User: What surface does this antibody Fv cover on its target, an RNA-binding protein from a Gammaproteobacteria bacterium?

Target: MNILIDNFPPDVTEEEVRELLGDNENIEDILLTDGENSKDVSVTVRVNIERAGATGMAEYINGKFFKDRRLSAQVMSLLNE

Starting Fv: VH: EVQLVESGGALVQPGRSLRLSCAASGFTFSSYTMHWVRQAPGKGLEWVSGILPKGVPLGYADSVKGRFTISRDNAKNSLYLQVNSLRAEDTALYYCVKEPPPNWGAPFPVKQPLYWGQGTLVTVSS VL: DIVMTQFPLSLPVTPGEPASISCRSSQSLLLISGNNRLDWYLQKPGQSPQLLIYLASNRSSGVPDRFSGSGSGTDFTLKISRVEAEDVGVYYCMQNVQRPTFGQGTRLEIK

The predicted pose of the binder on its target:
Amino acid sequence: MNILIDNFPPDVTEEEVRELLGDNENIEDILLTDGENSKDVSVTVRVNIERAGATGMAEYINGKFFKDRRLSAQVMSLLNE
Amino acid sequence: EVQLVESGGALVQPGRSLRLSCAASGFTFSSYTMHWVRQAPGKGLEWVSGILPKGVPLGYADSVKGRFTISRDNAKNSLYLQVNSLRAEDTALYYCVKEPPPNWGAPFPVKQPLYWGQGTLVTVSS
Amino acid sequence: DIVMTQFPLSLPVTPGEPASISCRSSQSLLLISGNNRLDWYLQKPGQSPQLLIYLASNRSSGVPDRFSGSGSGTDFTLKISRVEAEDVGVYYCMQNVQRPTFGQGTRLEIK
Repeated sequence: MNILIDNFPPDVTEEEVRELLGDNENIEDILLTDGENSKDVSVTVRVNIERAGATGMAEYINGKFFKDRRLSAQVMSLLNE
Repeated sequence: EVQLVESGGALVQPGRSLRLSCAASGFTFSSYTMHWVRQAPGKGLEWVSGILPKGVPLGYADSVKGRFTISRDNAKNSLYLQVNSLRAEDTALYYCVKEPPPNWGAPFPVKQPLYWGQGTLVTVSS
Repeated sequence: DIVMTQFPLSLPVTPGEPASISCRSSQSLLLISGNNRLDWYLQKPGQSPQLLIYLASNRSSGVPDRFSGSGSGTDFTLKISRVEAEDVGVYYCMQNVQRPTFGQGTRLEIK
């Protein structure tokens, strides 16, 4: 399953993202992607868990703040896996 | 047992600064998000700021932004709040608050209580 | 920020009678999972807040069954079926969908 997290600050690092997510053995990969005009960074988190568990992870992050930015998080659709 | 002991509150004049501290024990401090929450005398609770386990700030309440700085020292199991340019409306009991770990992978309701210290009193009076 | 608004702010109650406290949020607290991330805390005089109800309707361990929570989305209610003297204090609704924010508090008093 893939979780998409949007609106990170443009200077975010993978280490900071892993800190926000905490220690989680189910995280297999993290990909940082620059947004349009370098205004933000989107993060794709690949997890080795079922959709129900991935939904719980997304709900934990969705709406949380990081360096005064409100993050959004969602489980990606099956077409985008 | 989780224990959070705040200190550094004092009676100060407007425009002055204080450094609030919170000594943590009974858990692995460096693994948890921590918060400051304040309560003005006879009033409700107001979130002030939060900080991730390795020291990335989550943000600040609009009422304190630019004046307060949250930090932590994981080697000393301590959370800090630098409170600058204090105003009368900053008079409050300041609580150190521990967030529980995230509930990864659980599709059913899980209790996620905040753990609170006893508070340290800041009084700003001219 | 999500603004939490409580009604009433003061609630004098005769012992043995029911009490009801309302909480309204400026945004929906309903998660994708179907859970509402709304908690109720009680702050007894001289104490730190204690969790009563989590996820809108679940009683915390050790909380008497005379306490119940209900509601969804933006409107939530805490009910006490028969108020006892030990229930005196200030009740807060709190959301943690974003950063934690609290209602103004409802002071429950015995009259």

Reply: It covers the helices bearing Glu19 and Tyr60, the strand through Phe65, and the loop at Lys67 and Asp68. Target residues carry no prefix; H: and L: mark the binder's heavy and light chains, numbered sequentially. CDR-H2 spans Glu19 to Asp68, CDR-H3 rests on Tyr60, CDR-L1 meets Glu59, and CDR-L3 lies against Phe65. All structures and binding effects here are computed, not measured.

User: Describe the change in predicted affinity from L:L31F.

Reply: Predicted affinity rises, so this mutant becomes the parent, the best design so far. In CDR-L1, phenylalanine packs on Glu59 as leucine does, perhaps covering it better with its broad ring. The contacts leave the gain unclear, since hydrogen bonds from L:Ser33's backbone to Glu59 and from L:Asn96 to Lys64 disappear.

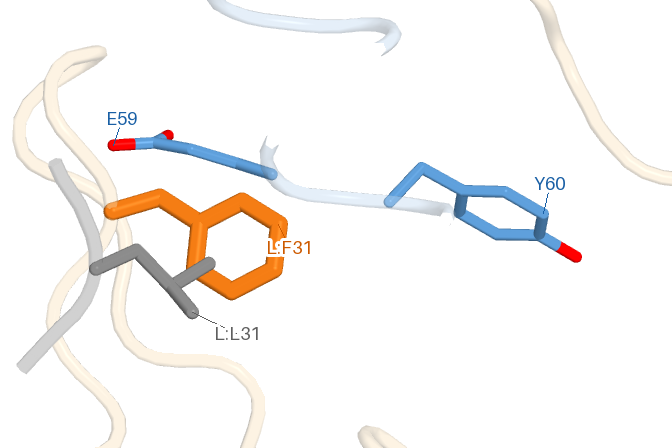
L:L31F beside Glu59 and Tyr60, with the old side chain gray, the new one orange and target residues blue. Each close-up shows one of several predicted models, with close polar atoms joined by dashes; the description keeps to bonds found in a majority of the models.

User: What's the likely effect of H:G55R?

Reply: Likely a loss in binding. This CDR-H2 glycine hydrogen-bonds to Glu19 through its backbone. Arginine, though opposite in charge to Glu19, makes no lasting contact, so this version of the loop may accommodate it poorly.

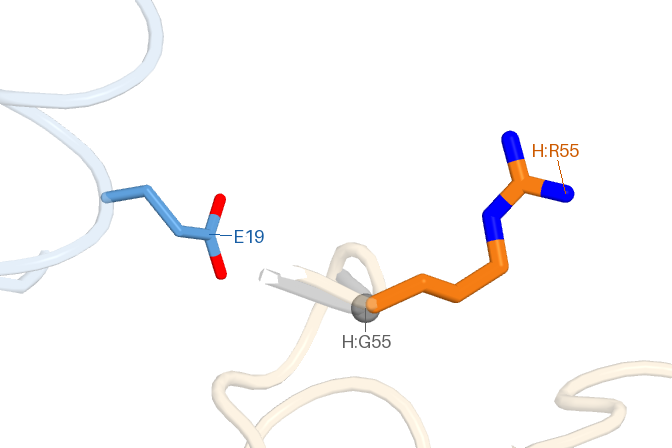
H:G55R near Glu19.

User: Give me a call on H:K54V: keep, cut, or indifferent?

Reply: Cut; predicted binding worsens sharply. The CDR-H2 lysine packs on Glu19 and bonds to it through the backbone, while the valine mutant has no reliable placement. A long, positive side chain probably suits this acidic helix better.

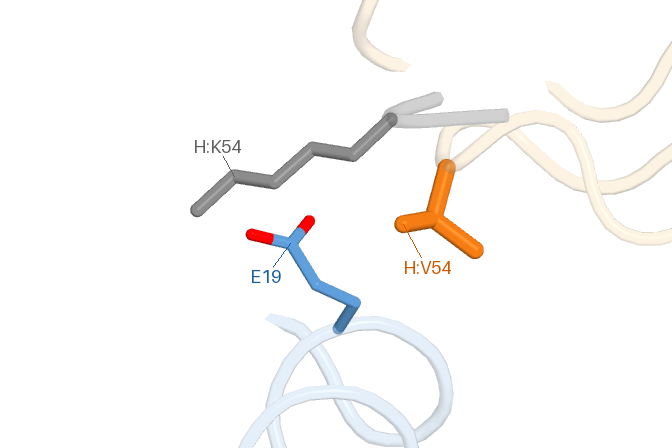
H:K54V near Glu19.

User: Would H:G59K make a stronger or weaker binder?

Reply: Much weaker, by prediction. H:Gly59 in CDR-H2 only grazes Asp68. Lysine could in principle pair with that carboxylate, but the complex becomes uncertain, suggesting little room for a side chain.

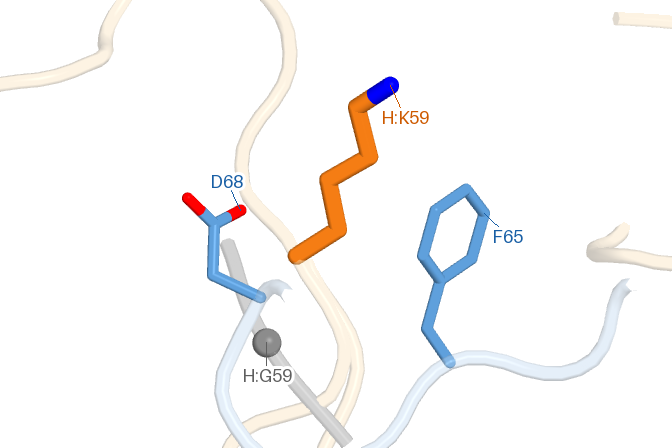
H:G59K near Phe65 and Asp68.

User: Should I prioritize L:R37H?

Reply: Yes; predicted binding rises, and this becomes the parent. The CDR-L1 arginine packs on Tyr60, whereas histidine makes no persistent contact, and L:Gln98 gains a hydrogen bond to Arg70. Removing positive charge may help, since the arginine sits near Lys64 in the starting design.

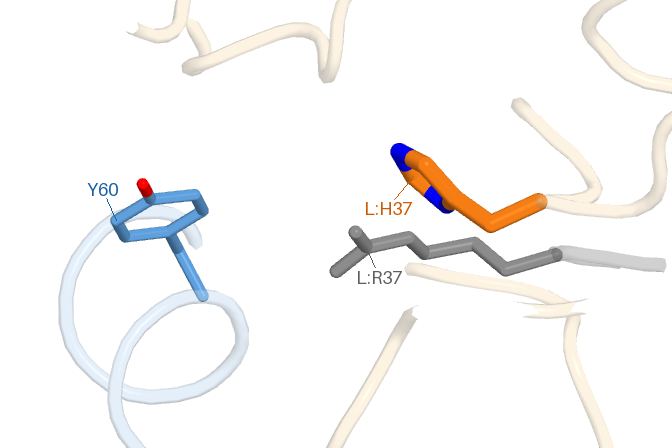
L:R37H near Tyr60.

User: Classify H:P57Q/H:G59E/L:F31L: enhancing, neutral, or detrimental?

Reply: Strongly detrimental in the prediction, with no dependable pose. In the parent, H:Pro57 pairs backbones with Lys67, H:Gly59 skirts Asp68, and L:Phe31 packs on Glu59. The mutant loosens a rigid position, puts an acid near Asp68 and undoes an earlier gain; any could contribute.

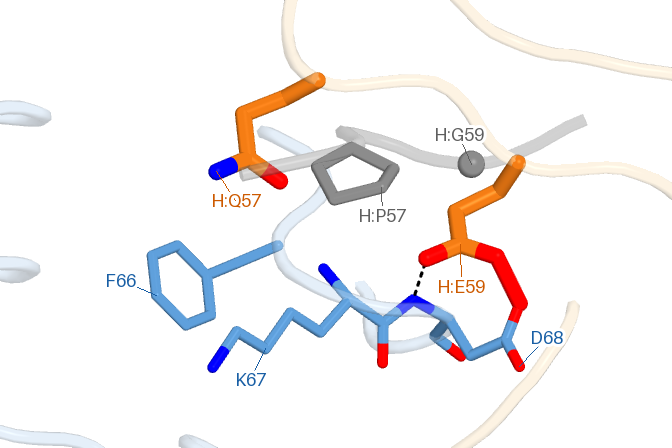
H:P57Q/H:G59E near Phe66, Lys67 and Asp68.

User: How does predicted affinity change with H:G59D/H:P109E/H:K111R?

Reply: It falls steeply. Aspartate presses against the like-charged Asp68, and the backbone bond from H:Tyr60 to Asp68 disappears. In CDR-H3, H:Pro109 gives up packing on Gly56, Met57 and Tyr60, and H:Lys111 on Tyr60; neither replacement holds a contact. Repulsion and lost packing probably both matter.

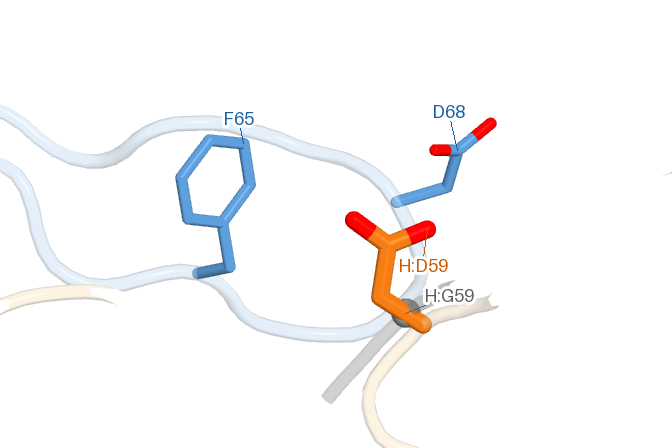
H:G59D near Phe65 and Asp68.

User: What's the likely effect of H:P102I/L:I32D/L:Q98N?

Reply: Likely a large loss. Isoleucine in CDR-H3 keeps proline's Tyr60 contact and adds Leu21. Asparagine in CDR-L3 trades the Arg70 hydrogen bond for backbone pairing with Phe65. L:Ile32 packs on Ala52, Thr55 and Glu59, but aspartate hardly reaches Glu59 and shares its charge. That substitution is a plausible culprit, though it isn't isolated.

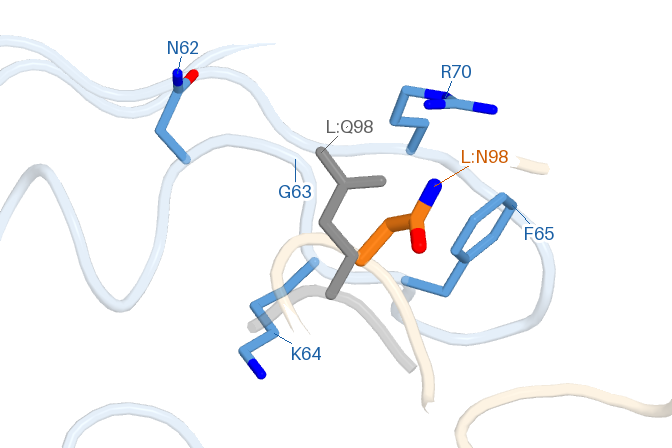
L:Q98N beside Asn62 through Phe65 and Arg70.

User: Keep, cut, or indifferent on L:F31T?

Reply: Cut; predicted binding worsens. Threonine still packs on Glu59, and L:Asp1 gains a salt bridge to Arg70. Since leucine also trails phenylalanine, the larger aromatic surface seems useful here.

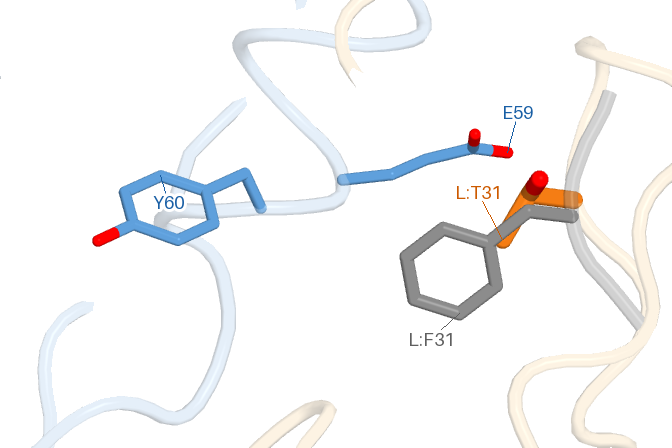
L:F31T beside Glu59 and Tyr60.

User: Is H:L58Y/L:Q98Y/L:R99F stronger or weaker?

Reply: It is predicted to be far weaker, and its placement is unresolved. In the parent, H:Leu58 and L:Arg99 pack on Phe65, H:Leu58 pairs backbones with Lys67 and Asp68, and L:Gln98 bonds to Arg70. The added rings may together overcrowd this strand.

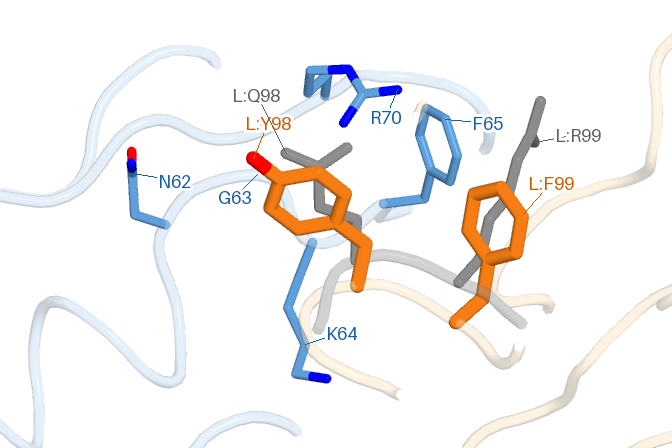
L:Q98Y/L:R99F beside Asn62 through Phe65 and Arg70.

User: Should I prioritize L:V97Y?

Reply: No; predicted binding falls sharply. The CDR-L3 valine just brushes Tyr60, Asn62 and Lys64, and tyrosine only skims Asn62 and Gly63. Its bulk apparently displaces the binder: the pose shifts, H:Glu99 gains a salt bridge to Lys64, and L:Ile32 loses its hold on Glu59.

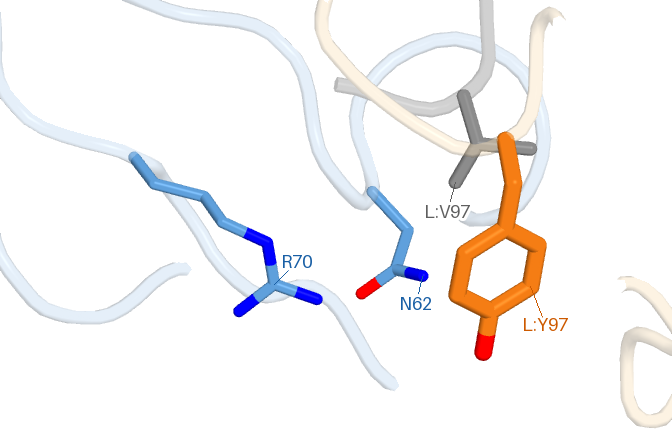
L:V97Y near Asn62 and Arg70, with the old binder overlaid on the new pose.

User: Is H:L52D enhancing, neutral, or detrimental?

Reply: Strongly detrimental, as modelled. The CDR-H2 leucine packs on Glu19, Leu20 and Phe66, while the mutant finds no convincing pose. Burying a carboxylate against hydrophobic residues and beside another acid is probably costly.

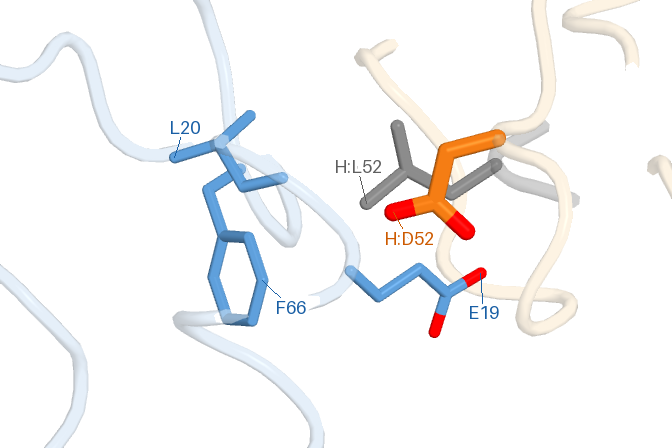
H:L52D near Glu19, Leu20 and Phe66, with the mutant overlaid on the parent's pose.

User: Describe the predicted change from H:K54D/H:W104Y/H:P109I.

Reply: Predicted affinity drops steeply, and the binder sits differently. Aspartate loses lysine's hold on Glu19, tyrosine loses the CDR-H3 tryptophan's packing on Asn24, Met57 and Tyr60, and isoleucine leaves proline's patch to graze Glu59. Both heavy-chain footholds are disturbed, so the blame can't be divided.

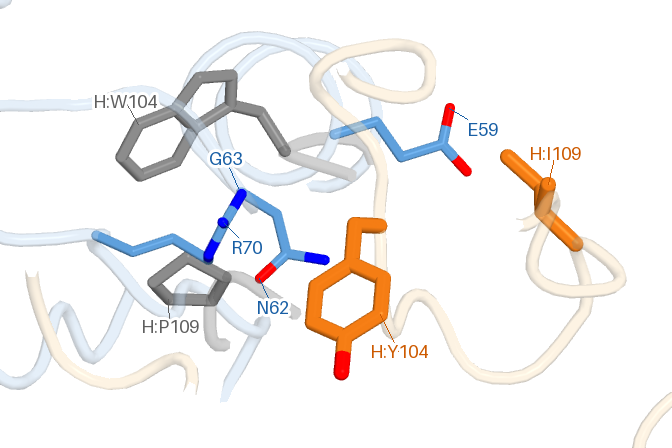
H:W104Y/H:P109I near Glu59, Asn62, Gly63 and Arg70, with the old binder overlaid on the new pose.

User: What's the likely effect of H:K54R/H:K111E/L:N96D?

Reply: Likely a loss. Arginine preserves lysine's Glu19 contacts, and the CDR-L3 aspartate stays as marginal to Lys64 as asparagine. Glutamate removes the like-charge pairing of H:Lys111 with Lys64, but also its packing on Tyr60, which may be the greater cost.

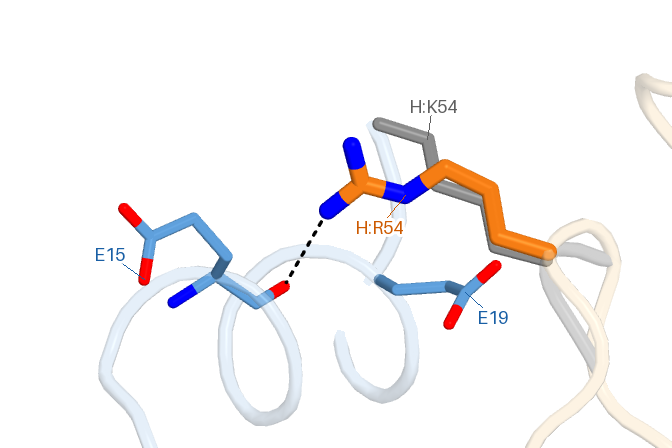
H:K54R near Glu15 and Glu19.

User: What's your call on H:L52K/H:P53F/H:P57R?

Reply: Cut; predicted binding is much worse. Within CDR-H2, phenylalanine adds Gly22 to proline's Glu19 contact, and arginine keeps the backbone bond to Lys67. However, lysine loses leucine's Phe66 packing, and H:Val56 stops packing on Lys67. Charge at position 52 again looks unwelcome, though losing the prolines could matter too.

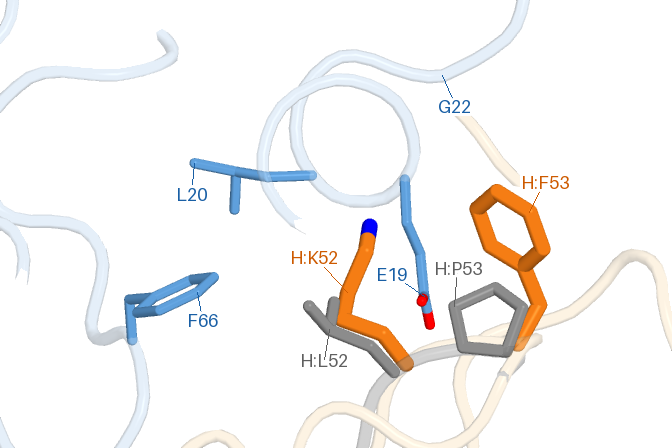
H:L52K/H:P53F near Glu19, Leu20, Gly22 and Phe66.

User: Would H:P53Q/H:G55R/H:P102D be stronger or weaker?

Reply: Stronger, by prediction, and it becomes the parent. Glutamine keeps proline's packing on Glu19 and adds a hydrogen bond to that residue's backbone. Arginine, replacing a glycine that scarcely touches Glu19 in this parent, bonds to it through its own backbone, as H:Val56 now does. Aspartate keeps proline's Tyr60 packing and adds a hydrogen bond there. H:G55R alone is unfavorable in an earlier parent, so context may matter, and no single substitution can take the credit.

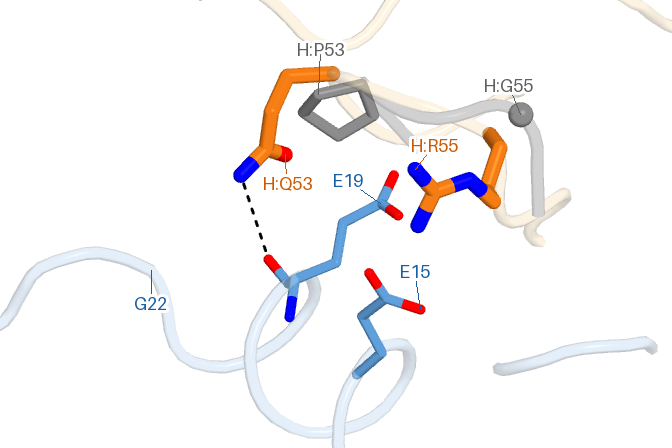
H:P53Q/H:G55R near Glu15, Glu19 and Gly22.

User: Should I prioritize L:I32F?

Reply: No particular reason; predicted binding is about unchanged, so the parent stays. Phenylalanine keeps the Thr55 packing and the backbone bond to Glu59, while trading packing on Glu59 for Ala52. Either hydrophobic side chain seems to serve.

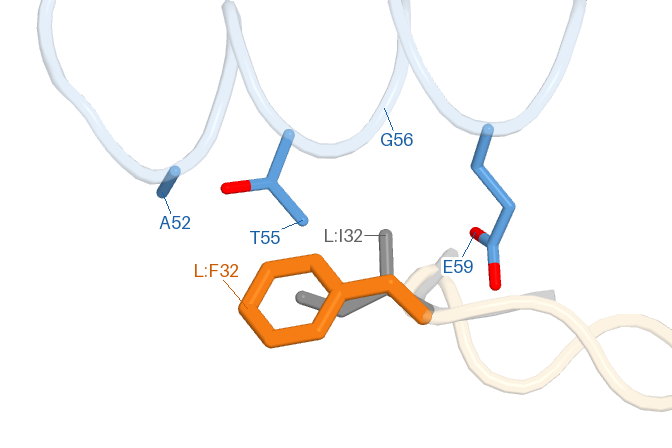
L:I32F near Ala52, Thr55, Gly56 and Glu59.

User: Which design comes out best?

Reply: The one carrying H:P53Q/H:G55R/H:P102D/L:L31F/L:R37H. Its modelled interface is confident, and it is predicted to bind far better than the start.

Final Fv: VH: EVQLVESGGALVQPGRSLRLSCAASGFTFSSYTMHWVRQAPGKGLEWVSGILQKRVPLGYADSVKGRFTISRDNAKNSLYLQVNSLRAEDTALYYCVKEPPDNWGAPFPVKQPLYWGQGTLVTVSS VL: DIVMTQFPLSLPVTPGEPASISCRSSQSLLFISGNNHLDWYLQKPGQSPQLLIYLASNRSSGVPDRFSGSGSGTDFTLKISRVEAEDVGVYYCMQNVQRPTFGQGTRLEIK

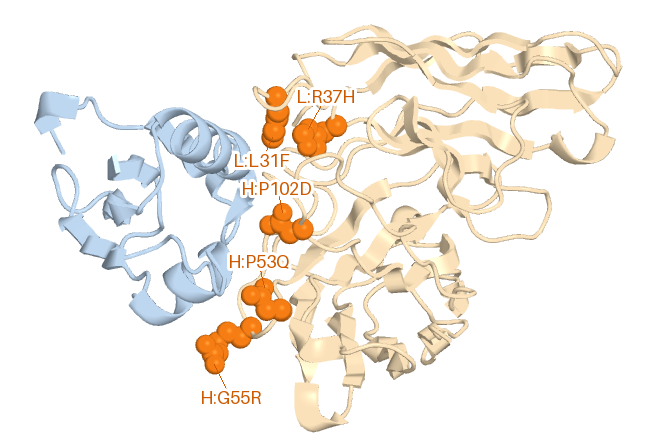
The final complex, with the target pale blue, the binder pale orange and side chains that differ from the start as orange spheres.

User: What does this target want from a binder?

Reply: The predictions favor a CDR-H2 that surrounds Glu19 with hydrogen bonds and pairs backbones with Lys67 and Asp68, backed by a salt bridge from H:Lys65 to Asp68. That loop does best with hydrophobic H:Leu52, long and positive H:Lys54, and tiny H:Gly59. H:Gln53 and H:Arg55 are supported only as a set with H:Asp102.

Around Met57 and Tyr60, they favor retaining the packing of H:Trp104 and H:Pro109, with H:Asp102 bonding to Tyr60. Near Thr55 and Glu59, they favor aromatic L:Phe31 and a hydrophobic residue at L:32, with histidine preferred to arginine at L:37. L:Gln98 and L:Arg99 cover Phe65.

They disfavor charge at H:52, side chains at H:59, added aromatic bulk in CDR-L3, and new acids facing Glu19, Glu59 or Asp68, though several of these warnings rest on combined substitutions.